Our target was polynucleotide kinase, with this sequence: MRQWIAVDLDGTLAKYNGCVDELRIGEPVEPMVARVREWLKRGIEVRIFTARVAEGAWNIDATRRDVTRARREVEDWCERHIGVRLAVTNMKDYGMVELWDDRAVQVVPNTGLRADGGI

The starting nanobody, numbered sequentially along its chain, was: QVQLQESGGGTVQPGGSLKLSCSAAPELIRRINAMGWFRQAPGQEREFVAGIFWDSGTAYYADSVKGRFTISRDNAMNAVYLQMNSVKAEDTAVYYCAARDVSNLGSFEGPYDYWGQGTQVTVSS

The structures were modeled rather than measured, so take every effect on binding as a prediction.

We began with L105F and E109G in the binder's CDR3 loop, and this mutant ranked better. L105 had only grazed the target's R42, whereas the larger, flat phenylalanine lay against target Q3 and V97. Position 109 went from no stable contact to brushing R42. The whole binder also shifted, gaining packing against target L40, K41 and G43 while giving up hydrogen bonds from its own I29, S56 and R100. We couldn't credit either mutation alone, and both went into the parent sequence, the running best on which each new mutant was built.

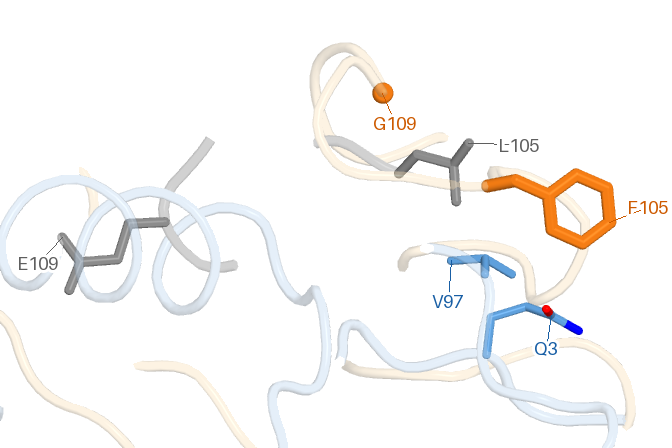
L105F and E109G near target Q3 and V97, with the old binder laid onto the new pose, old side chains gray, new ones orange and target residues blue. These views use one predicted model apiece and draw its polar contacts as dashes; some don't hold up in repeat predictions, and the text doesn't count them.

Next came T58W in CDR2 with Y112T in CDR3, which ranked far worse. T58 had scarcely reached the target, but Y112 had hydrogen-bonded to the backbone of target K41 and G43 and rested against R42 and G43. The mutant couldn't be placed reliably, perhaps because threonine lacked tyrosine's reach, though the bulky tryptophan may also have interfered.

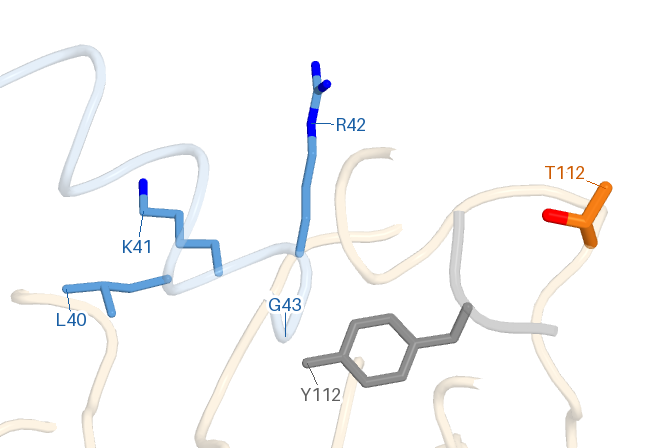
Y112T, overlaid on the earlier pose, beside target L40, K41, R42 and G43.

The CDR3 pair R100A and F105L ranked worse. Alanine lost the arginine's hydrogen bond to the target's R42 backbone and its packing against G43 and I44. Leucine kept target Q3 but let go of V97, and binder Y112 lost its bond to G43. Either smaller side chain could have loosened the fit.

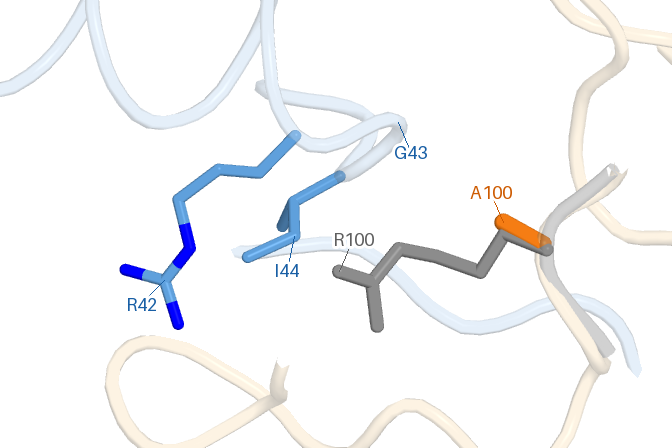
R100A with target R42, G43 and I44.

Combining F53V in CDR2 with G109D in CDR3 gave a far worse ranking. The F53 ring had covered target L40, G43, I44 and E45, a patch valine would struggle to span, while aspartate added charge where glycine had just skimmed R42. With no dependable pose to inspect, we couldn't tell which mattered.

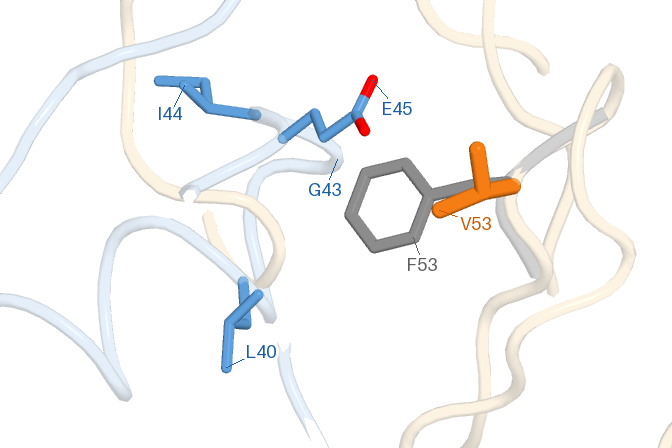
F53V on the earlier pose, with target L40, G43, I44 and E45.

S56T, alone in CDR2, ranked better. Serine had made no lasting contact, but threonine both hydrogen-bonded to target E45 and packed against it. Its extra methyl group plausibly added surface and steadied the hydroxyl. Elsewhere, binder D55 gained a salt bridge to target R47, and the backbones of binder I29 and G109 bonded to R2 and R42, respectively. T56 joined the parent sequence.

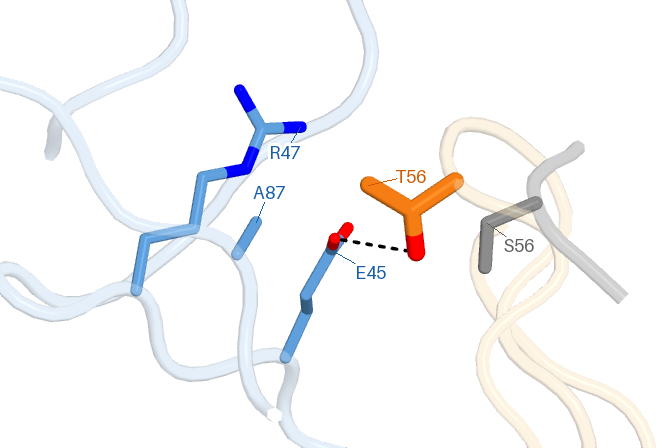
S56T among target E45, R47 and A87.

With Y112L in CDR3, the design ranked far worse. Leucine still leaned on target R42, but the packing against G43 and the hydrogen bonds to the K41 and G43 backbone disappeared. Here we had a single mutation to judge, and it suggested that hydrophobic bulk couldn't replace a ring carrying a hydroxyl.

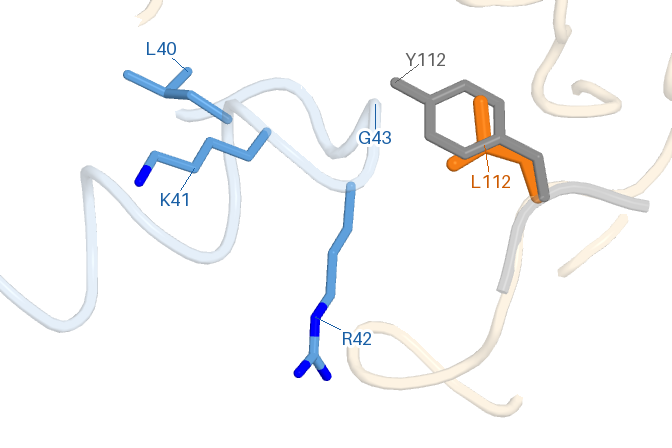
Y112L beside target L40, K41, R42 and G43.

Putting aromatic rings into CDR3 with R100F and S107Y also ranked far worse, and left the pose uncertain. In the parent sequence, R100 had bonded to the target's R42 backbone, which a phenylalanine side chain could not do. Little S107 had nestled against target W39 and hydrogen-bonded to W39 and E98, in a spot that may have been too tight for tyrosine.

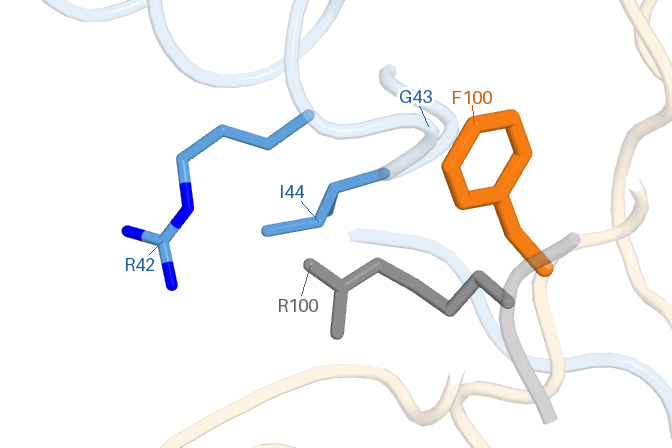
R100F near target R42, G43 and I44.

The mutant carrying F105H and Y112T, both in CDR3, ranked far worse. No convincing complex emerged. F105 had by now been touching target Q3, W4, I44 and V97, a largely hydrophobic patch that might suit the more polar histidine less. But remember that replacing Y112 had already been costly by itself, so we learned little about histidine.

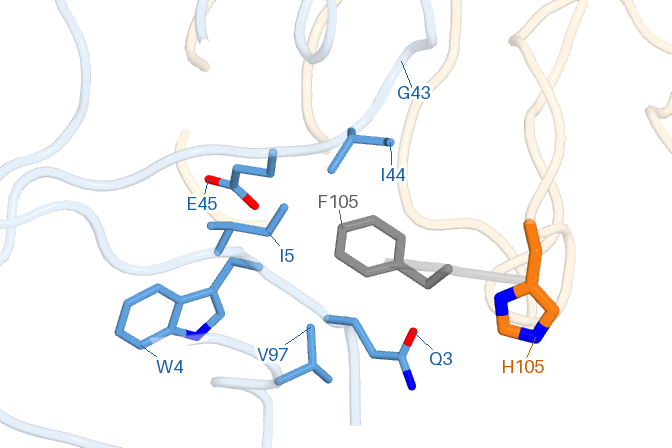
F105H with target residues including Q3, W4, I44 and V97.

Replacing CDR3 glycines through G106A and G109L ranked worse. Position 106 made only glancing contact before and after, and L109 kept the backbone hydrogen bond to target R42 without adding packing. Neighboring binder S107, however, lost a hydrogen bond to target E98, hinting that the added side chains had disturbed the loop.

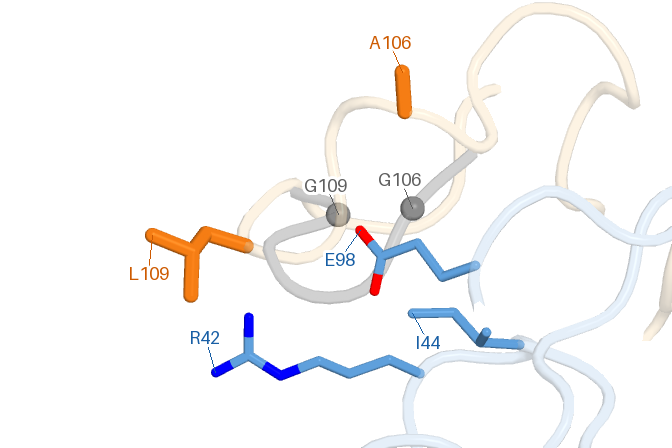
G106A and G109L near target R42, I44 and E98.

Then we had F53W in CDR2 and Y112I in CDR3, which together ranked far worse. Both original rings had rested on the target's stretch from L40 to E45, and the mutant found no reliable position. Tryptophan may have been too large, though losing the tyrosine's hydrogen bonds could have been enough.

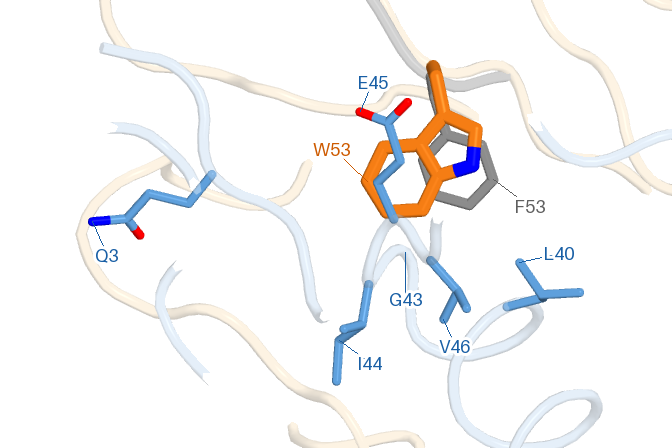
F53W on the earlier pose, with target residues including L40, G43, I44 and E45.

F108T and G109V, side by side in CDR3, ranked better. Position 108 had no persistent target contact as either residue. Valine preserved the backbone hydrogen bond to target R42 and added packing against I44, something leucine had not done in its mutant. That hydrophobic contact was a likely contributor, although threonine could have helped indirectly. Both mutations entered the parent sequence.

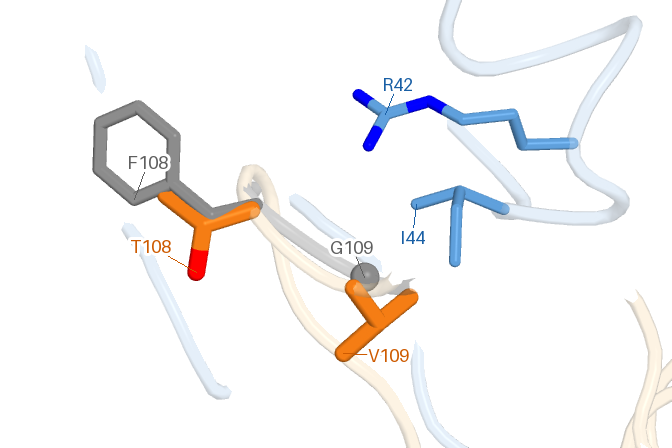
G109V and F108T with target R42 and I44.

A worse ranking followed from R100K and G110D in CDR3. Lysine kept the bond to the target's R42 backbone but packed against G43 instead of I44, and aspartate lost glycine's faint touch on R42. Binder T108 and P111 picked up contacts with R42, yet F105 came away from target W4 and S107 from W39. Binder D55 also sat near the like-charged target E45. Apparently the losses outweighed the gains.

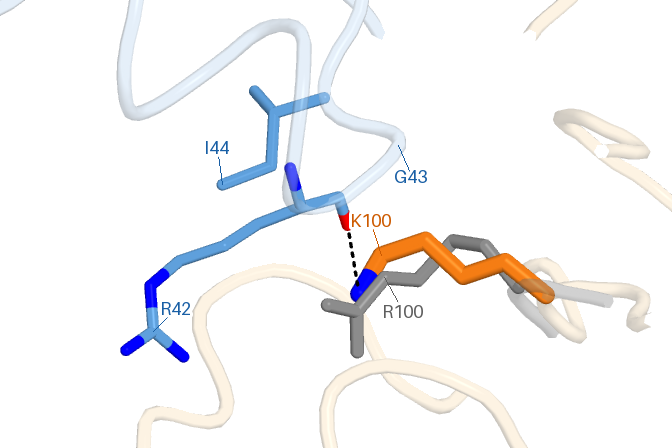
R100K beside target R42, G43 and I44.

W54D in CDR2 left the ranking about the same. Aspartate lay against target R2, as tryptophan had, and added a salt bridge to it. Meanwhile, binder I29 lost its backbone hydrogen bond to that arginine, and binder V102 lost its packing there. The changes seemed to cancel, and the parent sequence kept W54.

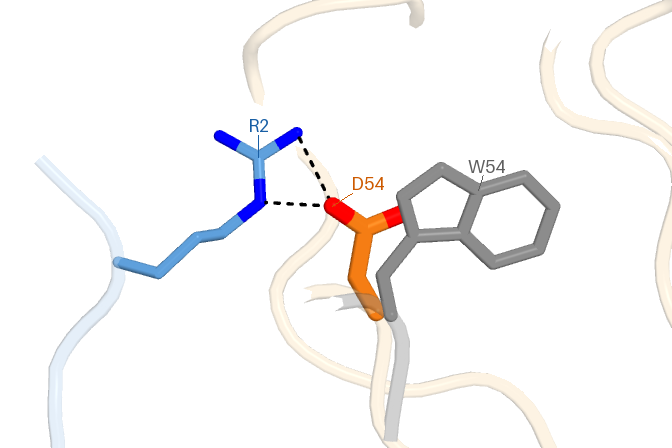
W54D next to target R2.

When D55K in CDR2 was paired with S107W in CDR3, the mutant ranked far worse. Without a trustworthy pose, we could reason only from the old contacts. D55 had touched target R2 and formed a salt bridge with R47, so lysine probably faced repulsion. S107 had been tucked against target W39 and W100, where another tryptophan might not fit.

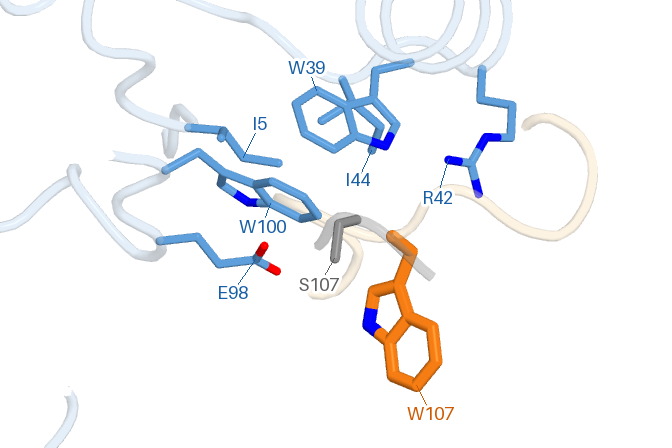
S107W on the earlier pose, with target residues including W39, E98 and W100.

F53Y and Y60F, which added a hydroxyl to one CDR2 ring and removed it from another, ranked far worse. F53 had sat on target L40 and G43 through E45, and Y60 on L40, K41 and V84. The mutant's placement was unresolved. Burying a new hydroxyl at 53 might have been costly, but the contacts didn't explain so large a drop.

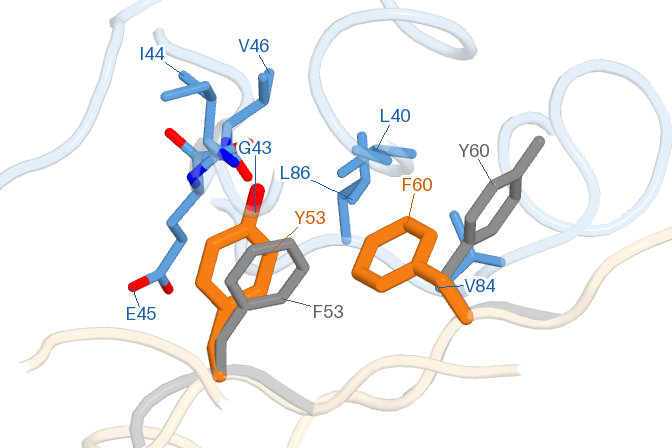
Y60F and F53Y on the earlier pose, with target residues including L40, G43, E45 and V84.

Restoring starting residues in CDR3 with F105L and T108F ranked far worse, with no clear pose. Leucine presumably covered less of the target patch around W4 and V97, while T108 had had no stable contact to lose. Both residues had been tolerated in earlier designs, so the severity may have depended on the surrounding loop.

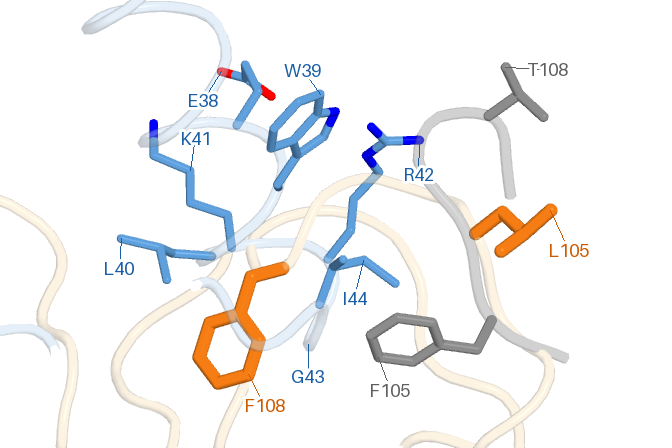
F105L and T108F with target E38 through I44.

On its own, S107K in CDR3 ranked worse. Serine had used its backbone to hydrogen-bond with target W39 and E98, bonded to E98 through its hydroxyl, and packed against W39 and W100. Lysine held none of these contacts, and new packing between binder R100 and target G43 didn't compensate. You might have expected a salt bridge to E98, but the long side chain probably didn't fit.

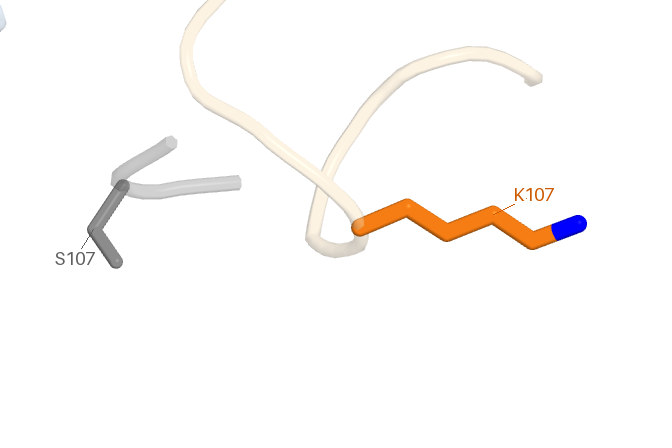
S107K, with the old binder laid onto the new pose and no target residue close enough to draw.

So the best design carried S56T, L105F, F108T and E109V, the last by way of glycine. It ranked far better than the start, and its interface was predicted with confidence. Its sequence was: QVQLQESGGGTVQPGGSLKLSCSAAPELIRRINAMGWFRQAPGQEREFVAGIFWDTGTAYYADSVKGRFTISRDNAMNAVYLQMNSVKAEDTAVYYCAARDVSNFGSTVGPYDYWGQGTQVTVSS

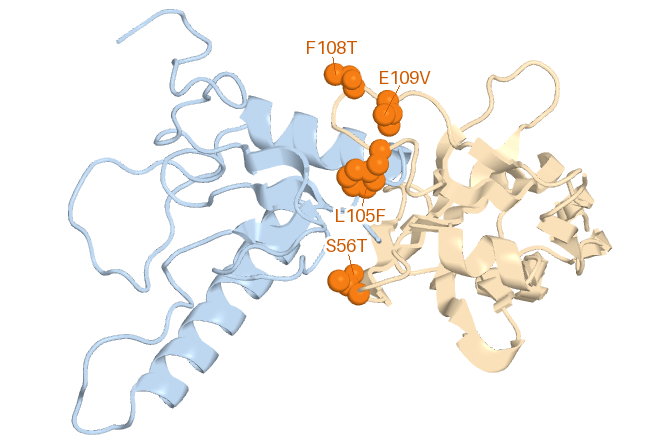
The whole final complex, with the target pale blue, the binder pale orange and side chains that differ from the start as orange spheres.

What, then, did this target want from a binder? The predictions favored close coverage of its L40 to E45 stretch, where a helix ran into a loop. Binder F53 and Y60 supplied aromatic packing, Y112 and R100 hydrogen-bonded to the target's backbone, and a compact, hydrophobic V109 met I44. Around that center, they favored phenylalanine at 105 against target W4 and V97, a small serine at 107 beside W39 and E98, threonine at 56 for E45, and an acidic residue at 55 facing R47. The evidence was cleanest for T56, S107 and Y112, whose positions were each changed alone, while position 54 accepted either tryptophan or aspartate.

The predictions disfavored replacing the binder's Y112 or enlarging S107. Less certainly, because those mutations came in pairs, they also argued against altering F53 or R100, shrinking F105, or reversing the charge of D55.